Fitting an antibody to a surface of acetone carboxylase

A site that mixes exposed hydrophobic side chains with lysine and arginine poses a double problem: a binder must cover the nonpolar surface while giving nearby charges and backbone groups partners to replace water. Here the site belonged to acetone carboxylase from Micromonosporaceae, and the binder was an antibody Fv.

Target sequence: MVEELSPQCSAKGCRASAAWQLLWNNPKLHDPQYRKTWLACADHRVSLGAFLEARSFLREVTPFVSADDASIS

Starting design: VH: QVQLVQSGAEVKKPGSSVKVSCKASGGTFSDVVYSWVRQAPGQGLEWMGGIFPRDGKTNYAQKFQGRVTITADESTSTAYMELSSLRSEDTAVYYCAREPDESTSPGEAMAVWGQGTLVTVSS VL: AIRMTQSPSSVSASVGDRVTITCRASQGINDDLAWYQQKPGRAPKLLISTADDLESGVPSRFSGGGSGRGFTLTISSLQLEDFATYYCQQDDDIPFTFGQGTKVEIK

The predicted pose of the binder on its target:
């Protein structure tokens, strides 16, 4: 049974709210169309992105909008 | 908590094949890489290959290319490794292992290991 | 394939000693380096990923360092339960090769 995950930053030990999605894959191991998602707070967007980019894994960076934020307005 | 349970020990003759199973429970199956690692008696660890079950993409160490086949069955959450044309030097403990579900690293660090399967090849 | 070379091959140390194990890669591997502990008759246990990232439940006396080609595993105060063989592994490029191992002997 898979439980829905909290929208928190993926950086280890970080509990800040996610502000960004980083879509990535490792082309040596995954199909080119496969995407893993990391979530990043504003503070960790650059560091997590740089980690993925140094390995040529980063595919797309987009703002993350939580269901709560989307429904309020 | 993810657990990996492997099939039991096997005794094989040279020239035959062995197929070891690795059943996963307690986590996702399809979206993590499963690896096979062997260890000959008194020796170090040797990575053989791996599979990404979602699409069946496999990678093999050159040493085993042509003799090893790694497969996965999503319906039973089981990975398999088959090694053919066995020789006495293939006597080893064979481990399956996989990355954790909640990884913050894109690497292939193997956080979860099966108990190992001893394969003995003797004439 | 990327060759991983560990040193020393073995070390004898007393409880409370600081032990450092070195692992060198034949080419740059960024931070793509893991450390494993293996006790006789047991599967390996992951201690550290991405060179310095301590796995949950691993005692804080274990630490990792390095990048590029040179890496270390340090046990700051050796305990009786730390008698084991330690392996590094690169996961930068296939095949994901291991070092040859370092046996840590207590006393």
């Amino acid at each position: 049974m898979v439980e829905e995950l909290s929208p928190q930053c993926s950086a280890k030990g970080c509990r800040a709210s996610a502000a960004w999605q980083l879509l990535w894959n490792n082309p040596k191991l995954h199909d080119p169309q496969y995407r893993k998602t990391w979530l990043a707070c504003a503070d960790h967007r650059v560091s997590l992105g740089a980690f993925l980019e140094a390995r040529s894994f980063l595919r797309e960076v987009t703002p993350f909008v939580s269901a709560d934020d989307a429904s309020i307005s | 908590q993810v657990q990996l349970v492997q099939s039991g020990a096997e005794v094989k003759k040279p020239g035959s094949s062995v197929k070891v199973s690795c059943k996963a429970s307690g986590g996702t199956f399809s979206d993590v890489v499963y690896s096979w690692v062997r260890q000959a008696p008194g020796q170090g660890l040797e990575w053989m290959g791996g599979i990404f079950p979602r699409d069946g993409k496999t990678n093999y160490a050159q040493k085993f290319q042509g003799r090893v086949t790694i497969t996965a069955d999503e319906s039973t959450s089981t990975a398999y490794m088959e090694l053919s044309s066995l020789r006495s030097e293939d006597t080893a403990v064979y481990y399956c292992a996989r990355e954790p579900d909640e990884s913050t690293s894109p690497g292939e660090a193997m956080a979860v290991w099966g108990q190992g399967t001893l394969v003995t090849v003797s004439s | 394939a990327i060759r991983m070379t560990q040193s020393p091959s073995s070390v004898s140390a007393s409880v409370g000693d600081r032990v450092t194990i070195t692992c060198r890669a034949s080419q740059g591997i960024n931070d793509d380096l893991a450390w494993y502990q293996q006790k006789p008759g047991r599967a390996p246990k992951l201690l550290i990923s991405t060179a310095d990232d301590l796995e949950s439940g691993v005692p804080s006396r274990f630490s990792g360092g390095g990048s590029g080609r040179g890496f270390t595993l340090t046990i700051s105060s050796l305990q009786l339960e730390d008698f084991a063989t330690y392996y590094c592994q690169q996961d930068d490029d296939i095949p994901f090769t291991f070092g040859q191992g370092t046996k840590v002997e207590i006393k």

Every verdict on binding came from a prediction, and the structures too were computed, not measured. Numbering ran sequentially along each chain, with antibody residues labelled heavy or light. Each mutant was made from, and compared with, the best design so far, called the template.

1. Heavy p.Asp55Phe + light p.Asp53Ser produced looser predicted binding than the template. Heavy Asp55 had hydrogen-bonded to the backbone of target Asp31, despite their like charges, and light Asp53 had formed a salt bridge with target Lys12. The mutant could not be placed reliably, so added bulk and lost charge pairing remained only possible causes.

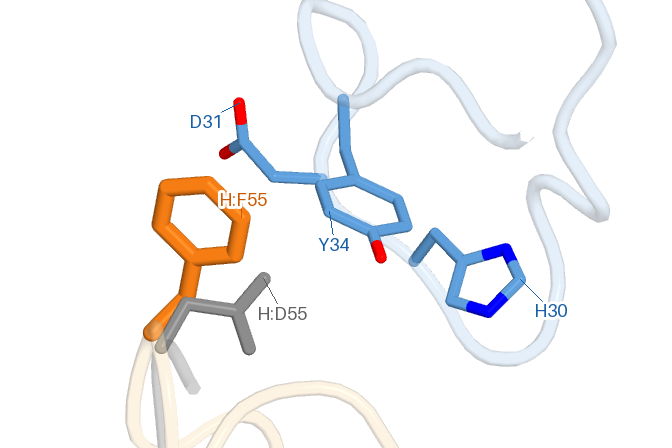
Heavy p.Asp55Phe beside target His30, Asp31 and Tyr34, with the old side chain gray, the new one orange and the target blue. The close-ups each come from a single predicted structure, whose polar contacts are dashed; the discussion ignores those that don't recur across predictions.

2. With heavy p.Phe52Asn + heavy p.Thr104Asn installed, the antibody was predicted to be an inferior binder. Heavy Phe52 had rested against target His30 and Tyr34, and heavy Thr104 against target Ala11 and Lys12. Removing the aromatic ring plausibly cost packing, but no trustworthy model of the complex emerged.

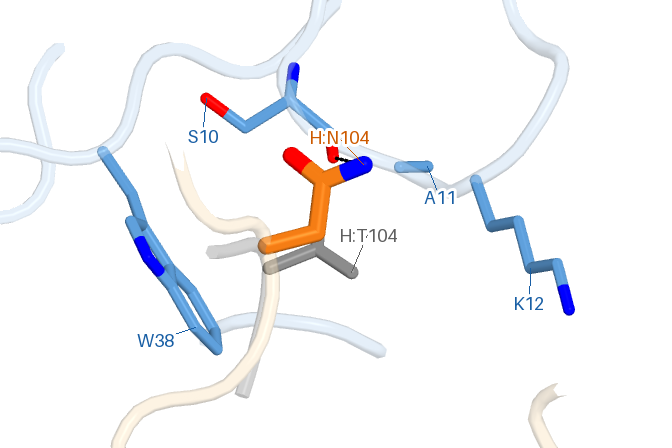
Heavy p.Thr104Asn near target Ser10, Ala11, Lys12 and Trp38.

3. Predicted affinity for heavy p.Glu108Ile went up. Both side chains lay against target Leu29, but isoleucine probably suited that leucine better because it brought no charge to bury. Heavy Pro106 also gained a backbone hydrogen bond to target Asn26 and lost contact with target Leu52. This mutant became the template.

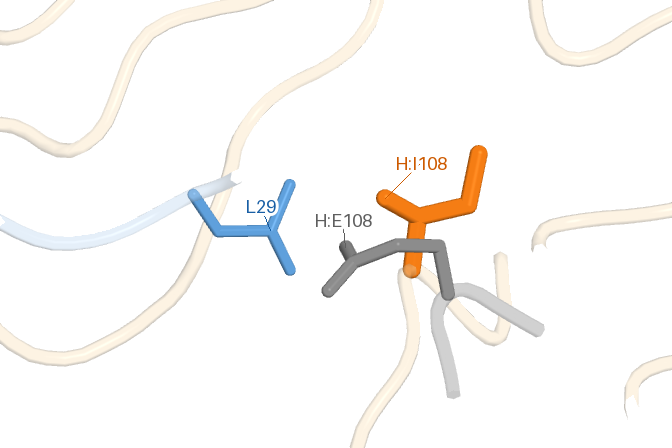
Heavy p.Glu108Ile beside target Leu29.

4. Heavy p.Asp55Ser + light p.Asn30Gln gave tighter modelled binding. Heavy Ser55 still touched target Asp31, giving up a hydrogen bond but removing a likely repulsion. The longer light Gln30 lay against target Arg55, which asparagine had only grazed, and heavy Asp31 gained contact with target Tyr34. Neither mutation could be credited alone, and both were carried forward.

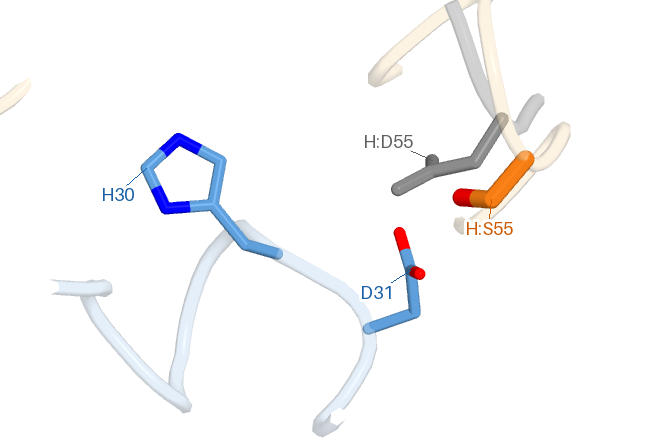
Heavy p.Asp55Ser with target His30 and Asp31.

5. Carrying light p.Asp32Gly + light p.Asp93Tyr, the antibody was computed to be a poorer binder. Light Gly32 lost the salt bridge to target Arg55, and light Tyr93 scarcely met target Lys28, against which aspartate had packed. Removing acids opposite these basic residues probably weakened charge complementarity.

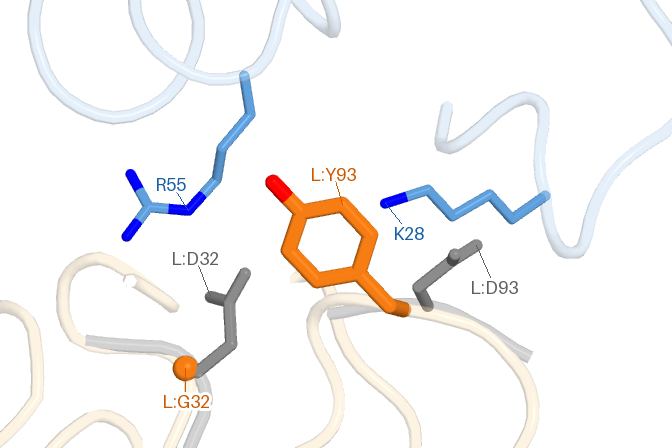
Light p.Asp32Gly + light p.Asp93Tyr with target Lys28 and Arg55.

6. Predicted affinity for heavy p.Gly107His went down. Glycine had only brushed target Asn26 and Leu29, whereas histidine packed against target Phe57. The added contact did not explain the decline; the loop may have needed glycine's small size or backbone freedom.

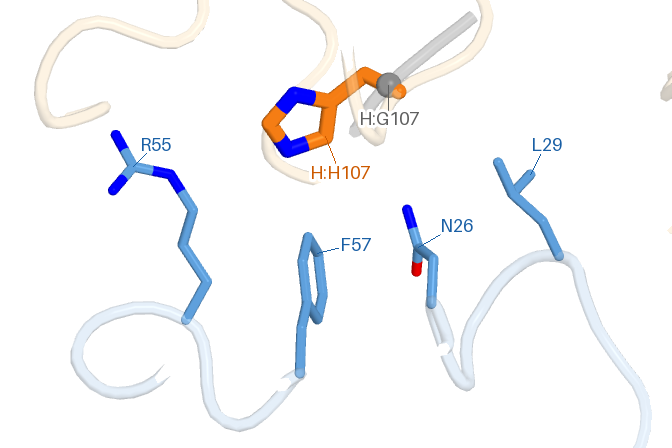
Heavy p.Gly107His among target Asn26, Leu29, Arg55 and Phe57.

7. Heavy p.Lys57Asn loosened predicted binding relative to the template. Lysine had hydrogen-bonded to the backbone of target Pro27 while lying against target Leu29, whereas asparagine only bonded to that leucine's backbone. Elsewhere, light Asp93 gained a salt bridge to target Lys28, and heavy Ser103 lost a backbone hydrogen bond to target Trp38. Lysine's long hydrocarbon stem probably supplied useful reach and packing.

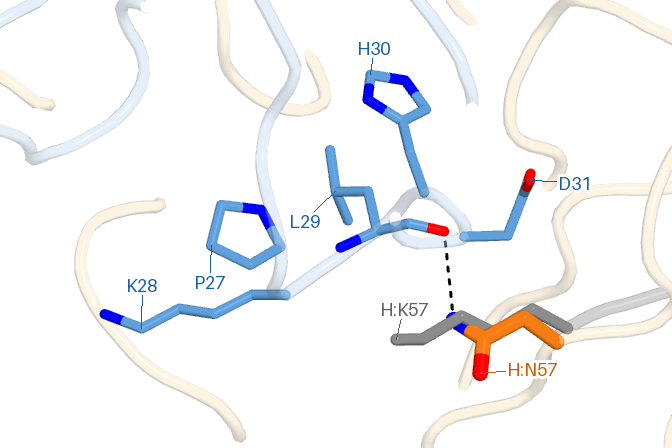
Heavy p.Lys57Asn alongside target Pro27 through Asp31.

8. With heavy p.Phe52Tyr + heavy p.Glu99Gly installed, the binder was predicted to be far inferior. Heavy Tyr52 kept the ring contacts with target His30 and Tyr34 and added a hydrogen bond to target Lys36. However, the salt bridge from heavy Glu99 to that lysine vanished, as did packing between light Asp53 and target Lys12. A neutral hydroxyl apparently could not replace the carboxylate, although the mutations were not tested separately.

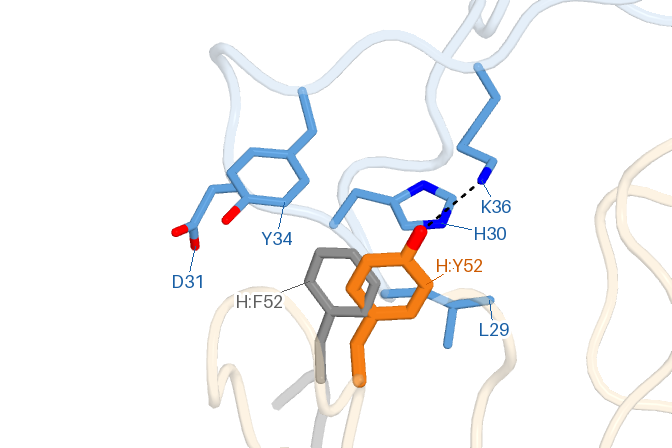
Heavy p.Phe52Tyr near target His30, Tyr34 and Lys36.

9. Computed affinity for heavy p.Asp31Ile + light p.Phe96Leu fell sharply. Heavy Ile31 still touched target Tyr34 but lost the hydrogen bond to it, while light Leu96 lost phenylalanine's contact with target Leu29. Amid other gains and losses, heavy Asn59 released the backbone of target Lys28. Either mutation might have unsettled the fit around this target loop.

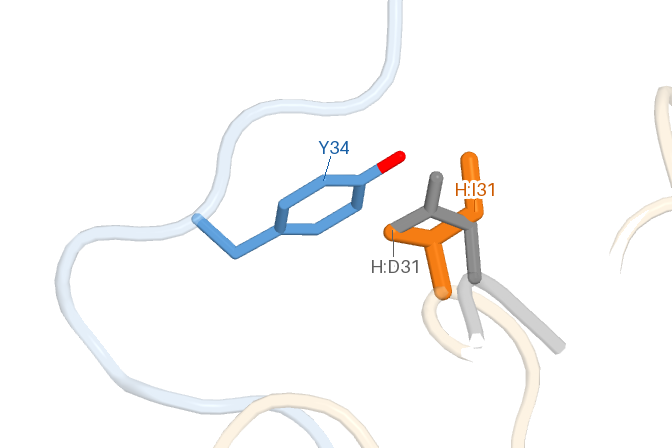
Heavy p.Asp31Ile beside target Tyr34.

10. Heavy p.Pro106Ile + light p.Asp92Gln produced roughly equivalent predicted binding. Heavy Ile106 retained proline's contacts with target Trp24, Trp38, Phe51 and Phe57 and also reached target Arg55. Light Gln92 kept the backbone hydrogen bond to target Lys28. Both replacements seemed to preserve the existing roles, and extra backbone bonds from the heavy chain brought no clear net benefit. The template was retained.

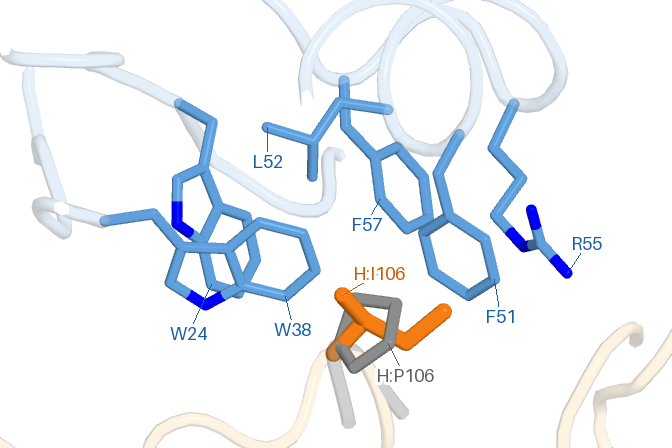
Heavy p.Pro106Ile among target Trp24, Trp38, Phe51, Arg55 and Phe57.

11. With light p.Gln30Phe in place, the antibody was modelled as a comparable binder. Phenylalanine kept the contact with target Arg55 and added target Ala54, suggesting that extra nonpolar surface was worth little here. The mutation was not kept.

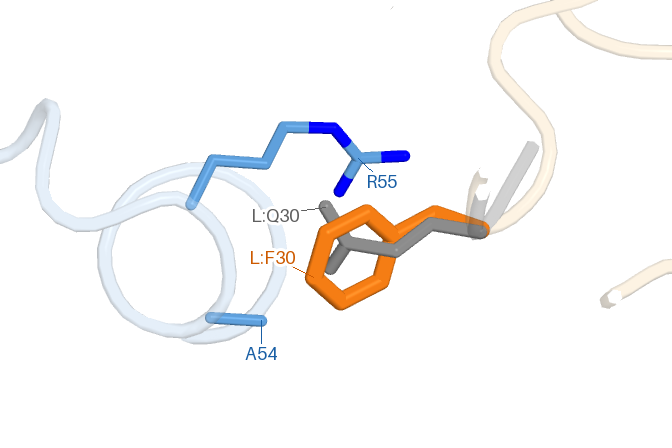
Light p.Gln30Phe beside target Ala54 and Arg55.

12. Predicted affinity for heavy p.Ile108Leu + light p.Asp31Thr rose. Heavy Leu108 continued to cover target Leu29, while light Thr31 hydrogen-bonded to target Arg55, which aspartate had hardly reached. Heavy Ser103 switched its backbone bond from target Trp38 to target Lys36, and heavy Thr104 took over at the tryptophan. Light Asp93 formed a salt bridge with target Lys28, although heavy Lys57 left target Leu29. The gain may have been spread across these adjustments, and both mutations entered the template.

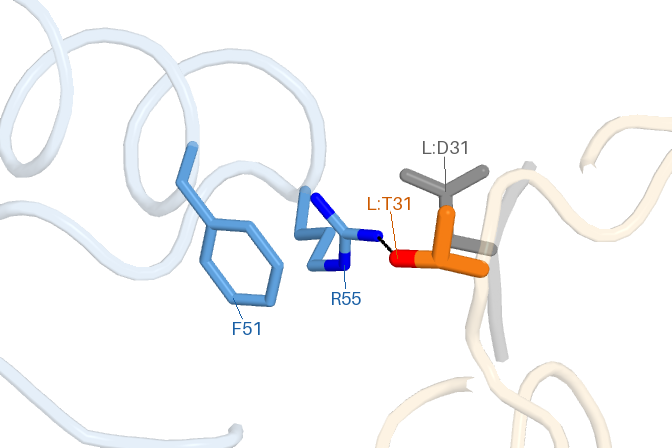
Light p.Asp31Thr with target Phe51 and Arg55.

13. Heavy p.Glu99Tyr + light p.Asp92Gly gave looser computed binding. Heavy Tyr99 found no stable contact to replace the salt bridge to target Lys36, and light Gly92 lost the backbone bond to target Lys28. Heavy-chain backbone bonds to target Asn26, Lys36 and Trp38 also disappeared. These losses probably outweighed new contacts, including those between light Gln30 and target Ala54.

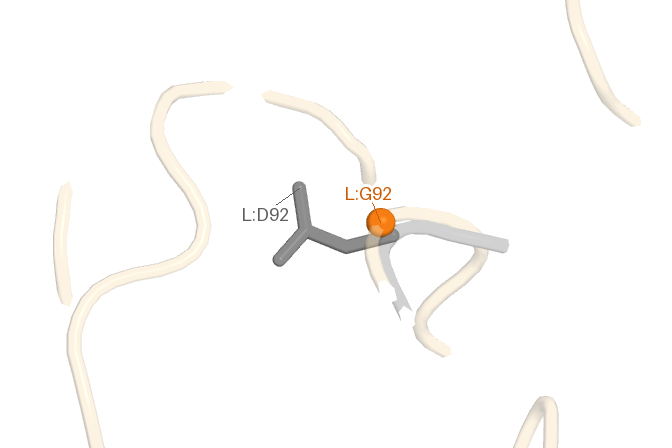
Light p.Asp92Gly, with no target residue near enough to draw.

14. With heavy p.Glu99Asp + heavy p.Ser103Gln installed, the antibody was expected to be a weaker binder. Heavy Asp99 kept the charge but lost the salt bridge to target Lys36, presumably because it was one methylene shorter. Heavy Gln103 lost the backbone bond to the same lysine, so either mutation could have contributed.

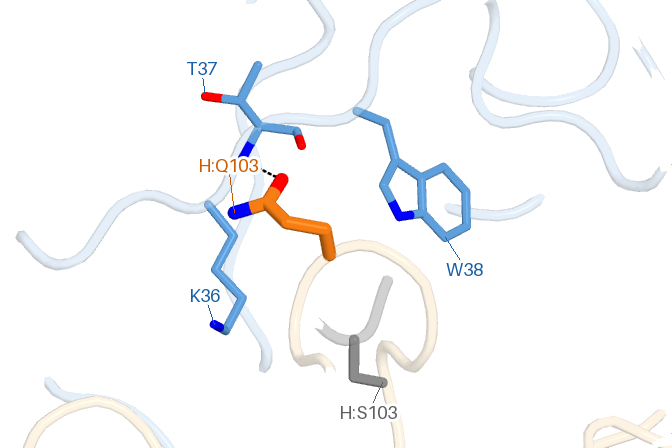
Heavy p.Ser103Gln near target Lys36, Thr37 and Trp38, with the old binder superimposed on the new pose.

15. Modelled affinity for heavy p.Pro106Leu + heavy p.Gly107Arg went down. Heavy Leu106 kept much of the aromatic packing but lost target Trp24 and the backbone bond to target Asn26, which heavy Arg107 merely skimmed. Neighbouring backbone bonds to target Lys36 and Trp38 also broke, suggesting that replacing proline and glycine together had altered the loop's shape.

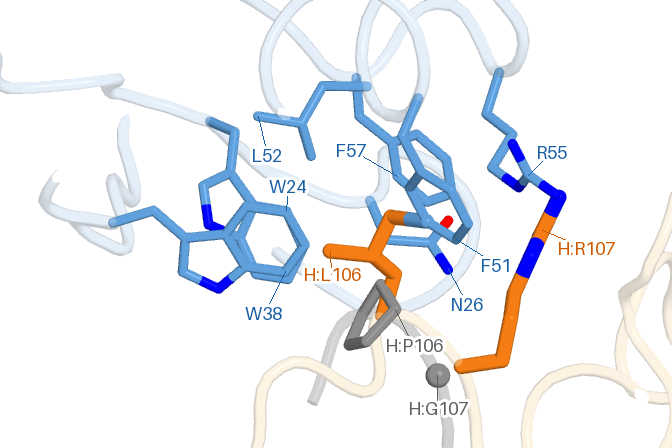
Heavy p.Pro106Leu + heavy p.Gly107Arg among target Trp24, Asn26, Trp38, Phe51 and Phe57.

The best design was mutant 12, predicted to bind far better than the starting antibody. Relative to the start, it carried heavy p.Asp55Ser + heavy p.Glu108Leu + light p.Asn30Gln + light p.Asp31Thr.

Final design: VH: QVQLVQSGAEVKKPGSSVKVSCKASGGTFSDVVYSWVRQAPGQGLEWMGGIFPRSGKTNYAQKFQGRVTITADESTSTAYMELSSLRSEDTAVYYCAREPDESTSPGLAMAVWGQGTLVTVSS VL: AIRMTQSPSSVSASVGDRVTITCRASQGIQTDLAWYQQKPGRAPKLLISTADDLESGVPSRFSGGGSGRGFTLTISSLQLEDFATYYCQQDDDIPFTFGQGTKVEIK

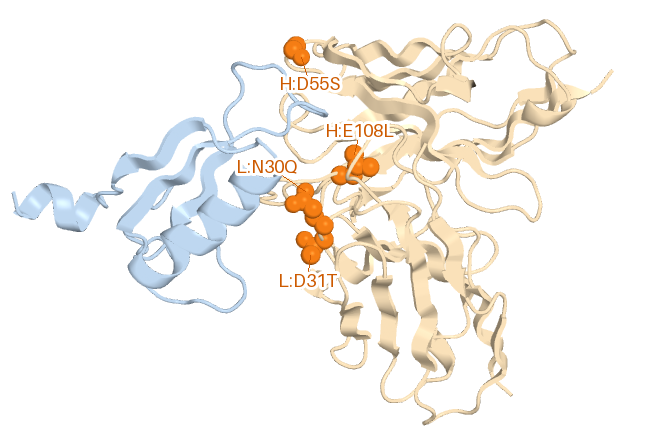
The final complex, with the target pale blue, the binder pale orange and side chains that differ from the start as orange spheres.

The predictions favored nonpolar cover for target Leu29, supplied by leucine or isoleucine at heavy 108 alongside heavy Val33 and light Phe96. They favored an aromatic ring at heavy 52 against target His30 and Tyr34. The target's aromatic cluster accepted proline or isoleucine at heavy 106, with glycine preferred at heavy 107.

Around these patches, the models favored acids that reached the target's basic residues: heavy Glu99 for target Lys36, and light Asp32, Asp53 and Asp93 for target Arg55, Lys12 and Lys28, respectively. They also favored heavy Lys57 against the target backbone, a small neutral residue at heavy 55, and light Thr31 with glutamine or phenylalanine at light 30 beside target Arg55. Many of these preferences rested on paired mutations and remained inferences. The changes to avoid, by these predictions, were shortening or removing the salt-bridging acids, placing an acid against target Leu29 or Asp31, and adding bulk at heavy 107.